# Nanobody designs against a DUF3137 domain-containing protein

The target was a DUF3137 domain-containing protein from unclassified Sphingobacteriales.

Target sequence: MELLRQLFGPSKKEIWRLLSERIGGEFIDGGWFGKDQVVVCHKEWTIILDTYVVHTNNAHIRYTRMRAPYINKDGFRFTIFRRNFFSDIATFFGMEDIETGTDEEFDYDFVIKGNDDYKLWKFFSNERIRTIIKQLEQVKITVHKATSDAIISPYPKNVDELEFKVRGVIKDIEQLQLLFDLFAEMLDHLCHIGAAYEDDPALKNYYS

Starting nanobody, numbered sequentially: EVQLVESGGGLVQAGGSLRLSCVASGITISSNSLAWYRQPPGNERDWVATILGDVADYADSVKGRFTVSRDNAKNTLYLQMNSLEPEDTATYYCWDFDIGIWGQGTLVTVSS

Predicted complex (target, then binder):
């Protein structure tokens, strides 16, 4: 334990526990079979940091993931990632993206795709969001449908999920704090541009 | 182990339709970035369509004719191909950007 800590630094568990204390969140110890989580509530939204593993023939690949479900008001969805995020850049040629037009560094470094070009432009014109994104070393953020077969839905809401997902375990507490700040800012801004409701996506009538 | 397996290819007349499937195993694809590529005989692999989250994008040559979609319950990516042309003849491949793996491909032949 101590020898390994001295050779390799503090564990993810130690860092994520410190993170939760620093940002006023909750650290959930996953134990042997569960996943460690850091959970932050921002207004009616719950922002959750965890990891997951994909097993390949030769290795296991660990991912860091942040997710926040929210009620999507108008179906606006997007993806943003750094141009060098995927290692085989040739497989991405031919895709077009949206440019802000006012921030050349951002437009050069990031690919933005979505289903509404005007709302994309309006959303990413937010300077605070762009400033935080530029400071993150790895970025891939998507909005997608949170669950369910589209045909079978008694649940009454268009619940989508804002998701960050990258390879590796993020142990840089400053990067993780920036990521939580980003999610809070993105959720607020989605509401500001009319793309989201500020209600609890789980069961707003039951909990509100 | 993680695998992507394409199916649904075959011989079809020009103007016809075909639906390709890419079934994933060993991973859940619901939040992954996925694409279809095709390799015409004797040529390099060309991009066809991509789905990022729930947002789809298409190469100009297939726009309006092809539709990419995902069925999370079946862990399957689809490519619906309509108004097929002989130039659409190729081996079609599924690609997962998040994991960095290809499927083995399914052959589509469009006859005049």
């Amino acid at each position: 334990m101590e020898l390994l800590r001295q050779l390799f630094g503090p564990s993810k568990k130690e860092i994520w526990r410190l993170l939760s204390e620093r940002i006023g969140g909750e650290f959930i110890d996953g134990g042997w079979f569960g996943k460690d989580q850091v959970v932050v509530c921002h207004k009616e939204w719950t922002i959750i940091l965890d990891t997951y593993v994909v097993h390949t023939n030769n290795a296991h690949i660990r991912y860091t993931r942040m997710r926040a479900p929210y009620i999507n008001k108008d179906g606006f969805r997007f993806t943003i990632f750094r141009r060098n995020f995927f290692s085989d850049i040739a497989t991405f040629f031919g895709m077009e993206d949206i440019e802000t037009g006012t921030d050349e560094e951002f437009d050069y470094d990031f690919v933005i795709k979505g289903n509404d070009d005007y709302k994309l432009w309006k959303f990413f014109s937010n300077e605070r969001i762009r400033t935080i994104i530029k400071q993150l070393e790895q970025v891939k953020i998507t909005v997608h449908k949170a669950t369910s077969d589209a045909i079978i839905s008694p649940y009454p809401k268009n619940v989508d999920e804002l998701e960050f997902k990258v390879r590796g375990v993020i142990k840089d507490i400053e990067q993780l704090q920036l990521l939580f700040d980003l999610f809070a800012e993105m959720l607020d801004h989605l509401c500001h541009i009319g793309a989201a409701y500020e209600d609890d996506p789980a069961l707003k009538n039951y909990y509100s | 182990e993680v695998q992507l397996v394409e199916s649904g290819g075959g011989l079809v007349q020009a103007g016809g339709s075909l639906r390709l499937s890419c079934v994933a195993s060993g991973i859940t694809i619901s939040s992954n970035s996925l694409a279809w590529y095709r390799q015409p005989p004797g040529n390099e692999r060309d991009w066809v369509a991509t789905i990022l989250g729930d947002v789809a994008d298409y190469a100009d040559s297939v726009k309006g004719r092809f539709t990419v979609s995902r069925d999370n319950a079946k862990n399957t990516l689809y490519l619906q191909m309509n108004s097929l042309e002989p130039e659409d003849t190729a081996t079609y491949y599924c690609w997962d950007f998040d994991i960095g793996i290809w499927g083995q491909g399914t052959l589509v032949t469009v006859s005049s």

All structures and outcomes below are predictions from a structural model and have not been verified by measurement.

## Design 1: T50R, D54L

Together, T50R and D54L likely disfavored complex formation, and strongly. The variant could not be placed reliably on the target. In the parent's CDR2, T50 had rested against target M95, while D54 had a salt bridge to target R77 and a hydrogen bond to the K145 backbone. Leucine can form neither bond, and arginine may have been too bulky beside the methionine. The starting nanobody remained the parent.

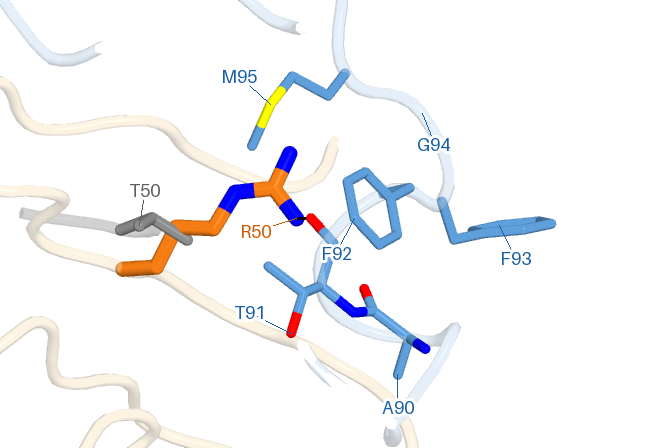
T50R near target F92, F93 and M95, with the old side chain in gray, the new one in orange and target residues in blue. In every panel, a dashed line is a polar contact in that particular model; the description keeps to bonds found in a majority of the models.

## Design 2: N32D, D98W

With N32D and D98W, predicted binding deteriorated sharply relative to the parent, and no dependable complex emerged. N32 in CDR1 had hydrogen-bonded to target K165, and D98 in CDR3 had formed salt bridges with target K140 and K165. Trading that acid for a large ring was a plausible cause, though the swaps were not tested separately.

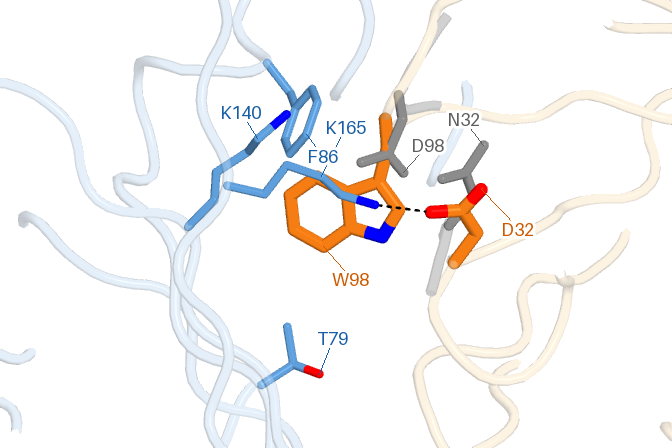
D98W and N32D with target F86, K140 and K165.

## Design 3: S33R, L52F, D54E, D98E

The variant with S33R, L52F, D54E and D98E was computed to bind far more weakly than the parent, again without a trustworthy placement. S33 in CDR1 had hydrogen-bonded to target K140, so arginine there probably faced a like charge. The other swaps enlarged side chains while keeping their greasy or acidic character, and their shares were unclear.

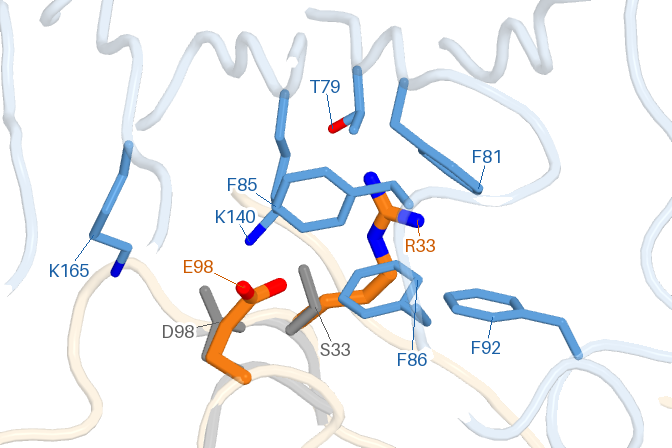
D98E and S33R near target F86, K140 and K165, with the variant laid onto the parent's pose.

## Design 4: S30W, V55I, F97P, I99L

Against the parent, the S30W, V55I, F97P and I99L variant won on predicted affinity and became the new parent. In CDR1, W30 reached target T147, where serine had made no lasting contact. In CDR2, I55 kept valine's contacts with target R77 and G114 and added F78, K113 and N115.

In CDR3, P97 stayed on target F86 but exchanged T91 and F92 for I89. L99 kept target V54 while losing Y63 and a backbone hydrogen bond to R167. The added nonpolar surface at 30 and 55 may have driven the gain, but no swap could be credited alone.

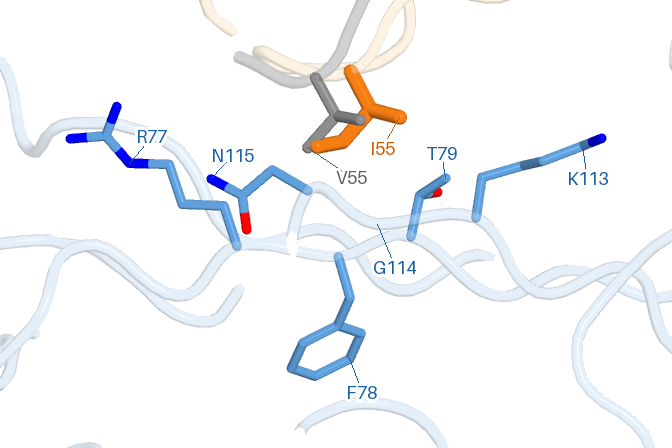
V55I among target R77, F78, K113, G114 and N115.

## Design 5: S31P, T50K, D54A, D98G

With S31P, T50K, D54A and D98G, the binder's predicted affinity fell steeply, and its position on the target was unresolved. The backbone of S31 in CDR1 had hydrogen-bonded to target K165, an arrangement proline could disturb. T50K put a charge where threonine had touched target F93, D54A removed the acid paired with target R77, and D98G removed a side chain lying on target F86. Any of these could have contributed.

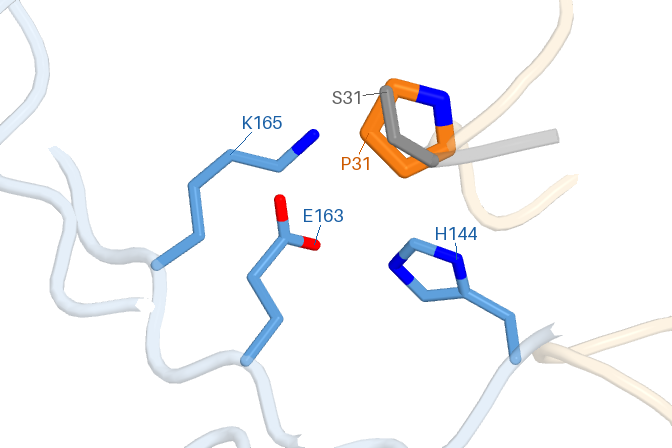
S31P near target H144, E163 and K165, with the variant laid onto the parent's pose.

## Design 6: S31G, G53L, D57E, I101V

S31G, G53L, D57E and I101V together likely disfavored complex formation. G31 lost the backbone hydrogen bond to target K165. In CDR2, L53 reached target R77 and F78 and E57 reached M95, but D54 no longer packed against R77. V101 in CDR3 kept isoleucine's contact with target T56. The new contacts apparently did not repay the disturbance to existing ones.

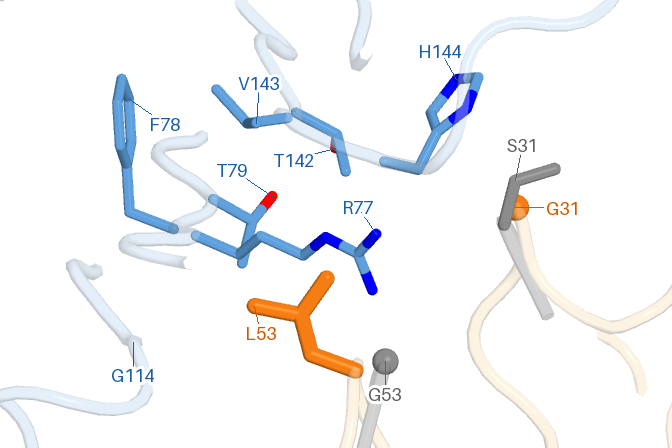
G53L and S31G with target R77, F78 and H144, with the parent laid onto the new pose.

## Design 7: L52I, P97E

For L52I with P97E, modelled binding deteriorated relative to the parent. I52 in CDR2 held target T79 and F81 but lost F93, and E97 held target F86 but lost I89. A charge probably suited this greasy patch less well than proline. Backbone hydrogen bonds from S31 to target K165 and from D98 to target R167 also disappeared, although D98 gained bonds to Y63 and K165.

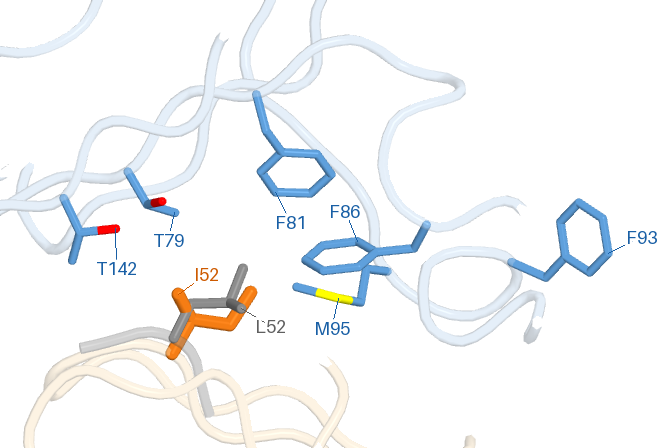
L52I beside target T79, F81 and F93.

## Design 8: S31D, S33D, L52I, D98E

The S31D, S33D, L52I and D98E variant was predicted to bind more weakly than the parent. D33 formed a salt bridge with target K140, which serine had only grazed, and I52 touched more of the hydrophobic patch. However, D31 sat close to target E163, and repulsion between these acids may have offset the gains. N32 also lost its hydrogen bond to target K165, and E98 shifted from target F86 and R167 to Y63.

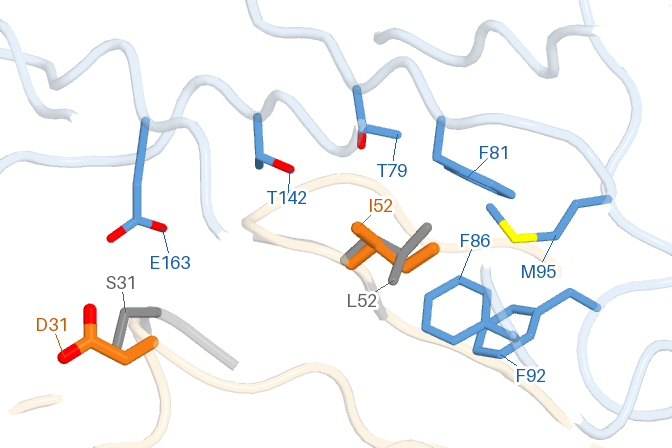
L52I and S31D with target F81, F86, M95 and E163.

## Design 9: L52F, I55V

The L52F and I55V variant roughly tied with the parent on predicted affinity and was not carried forward. F52 kept target T79 and F81 and exchanged F93 for K113. The smaller V55 gave up target F78 and N115. Either both positions tolerated these hydrophobic swaps or their effects cancelled.

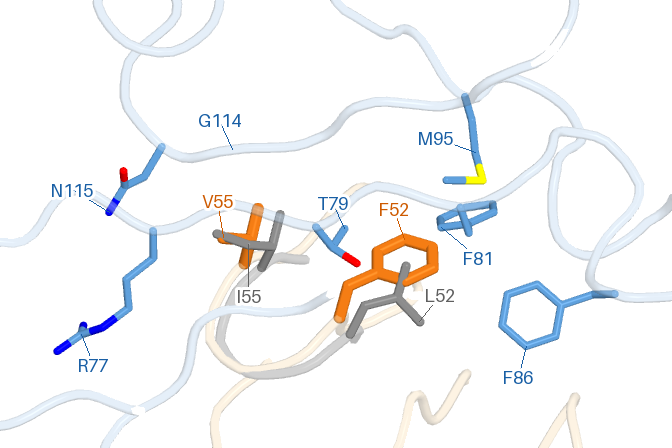
L52F and I55V with target R77, T79, F81 and G114.

## Design 10: S31Y, T50D

With S31Y and T50D, computed affinity fell. Y31 lay against target H144 but lacked the backbone hydrogen bond to K165. D50 left target F93 for a salt bridge with K113. The binder's E1, V2 and I101 also lost their hold on target H55 and T56, suggesting that the new contacts came at the expense of the wider fit.

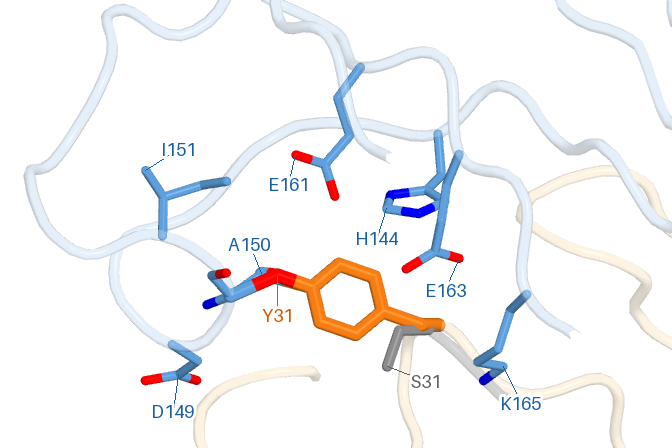
S31Y near target H144, E163 and K165.

## Design 11: S33D, W95M

S33D with W95M likely favored complex formation, and this design became the parent. D33 again formed a salt bridge with target K140, this time without an acid at 31, and E1 gained a hydrogen bond to the backbone of target N57. Position 95 in CDR3 made no persistent target contact before or after. The charge pair was the most evident explanation, though an indirect effect of M95 remained possible.

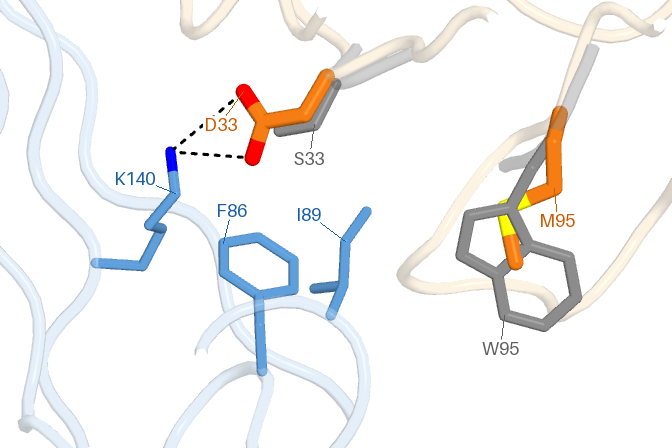
S33D and W95M with target F86, I89 and K140.

## Design 12: S31G, D98T

With S31G and D98T, predicted binding deteriorated relative to the parent. G31 retained the backbone hydrogen bond to target K165 this time. D98 had hydrogen-bonded to target Y63 and held R167 through both its backbone and a salt bridge, whereas T98 merely rested on Y63. Losing those polar links probably mattered, and T50 and L52 also came away from target F93.

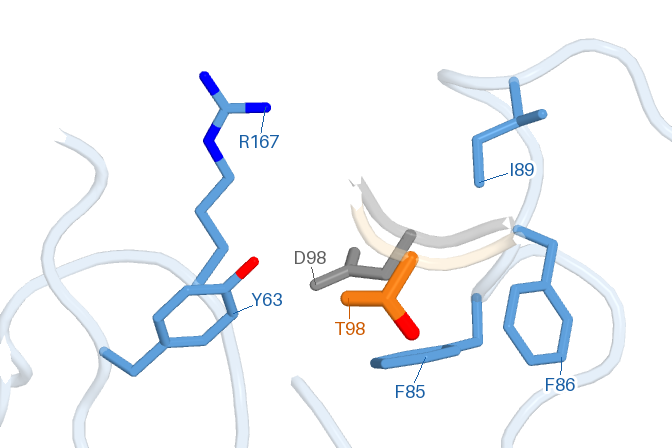
D98T with target Y63, F85, F86 and R167.

## Design 13: L52F, G53Y

Modelled binding of the L52F and G53Y variant was about on par with that of the parent, which was retained. F52 kept target T79, F81 and F93 but lost F86. Y53 spread over target R77, H144 and K145, where glycine had made little contact. That gain may have been balanced by losses elsewhere: I27 left target V54, N32 lost its bond to K165, and D54 stopped packing against R77.

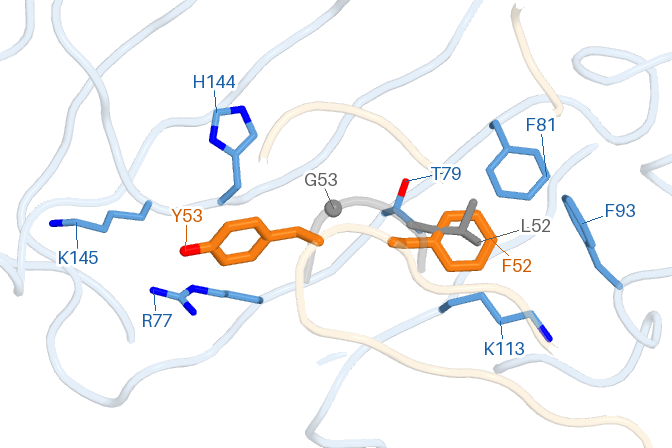
L52F and G53Y with target R77, F81, F93, H144 and K145.

## Design 14: D98Y, L99Y

Against the parent, the D98Y and L99Y variant lost heavily on predicted affinity. Y98 lay against target Y63, F85 and K165 and hydrogen-bonded to the K165 and V166 backbone. Y99 kept target V54 and added Y52 and Y63. These plentiful contacts did not explain the drop, though losing the salt bridge to target R167 may have contributed.

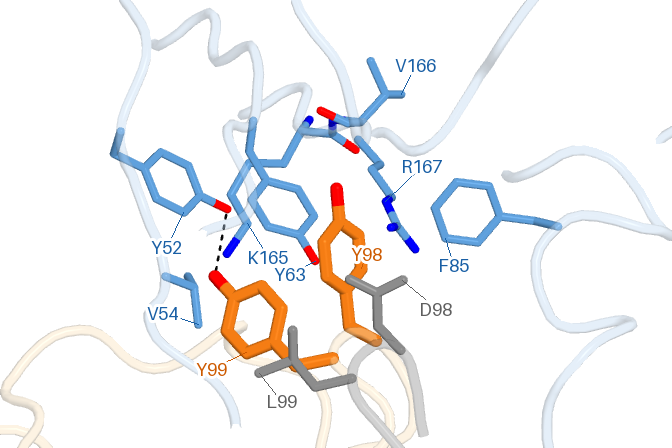
D98Y and L99Y with target Y52, V54, Y63, K165 and R167.

## Design 15: D98E, G100N

With D98E and G100N, the binder's predicted affinity rose, and both swaps were kept. E98 preserved aspartate's bonds to target Y63 and R167 and also packed against Y63, F85, F86 and R167. The longer acid seemed to add packing while keeping its charge partner, which it had not done in design 8. Position 100 in CDR3 had no stable target contact in either form, so its share was unknown.

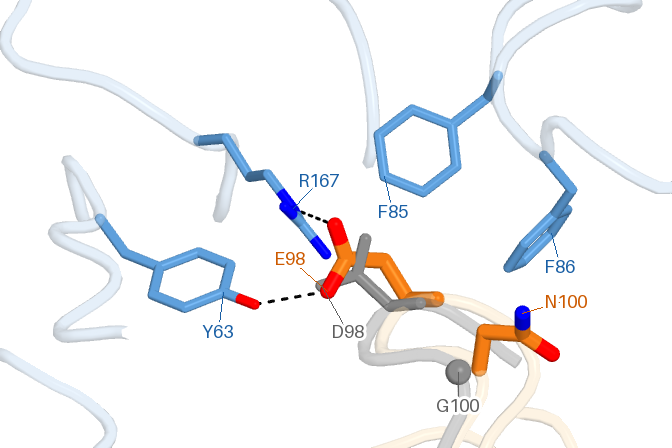
D98E with target Y63, F85, F86 and R167, in the design also carrying G100N.

## The final design

Design 15 was the best overall, with a confidently modelled interface and far stronger predicted binding than the start. It carried S30W, S33D, V55I, W95M, F97P, D98E, I99L and G100N.

Final sequence: EVQLVESGGGLVQAGGSLRLSCVASGITIWSNDLAWYRQPPGNERDWVATILGDIADYADSVKGRFTVSRDNAKNTLYLQMNSLEPEDTATYYCMDPELNIWGQGTLVTVSS

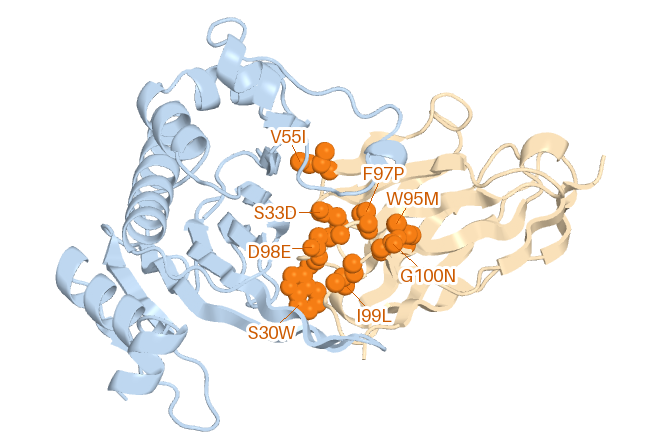
The final complex, with the target in pale blue, the binder in pale orange and side chains changed from the start as orange spheres.

## What the predictions favored

The predictions favored acids facing the target's basic residues: D33 at K140, D54 at R77 and E98 at R167. They also favored uncharged side chains along its hydrophobic patch, with W47, T50 and P97 covering target F86, F92, F93 and M95. Leucine or phenylalanine served at binder position 52, and isoleucine or valine at 55. At the edges, W30 met target T147, L99 met V54, and S31 and N32 hydrogen-bonded to K165.

Because swaps came in groups, the cautions are inferences. The predictions argued against arginine at 33, a charge at 50 or 97, replacing S31 or D54, and any of the non-acidic residues tried at 98. Extra contacts did not reliably help when they displaced established polar ones.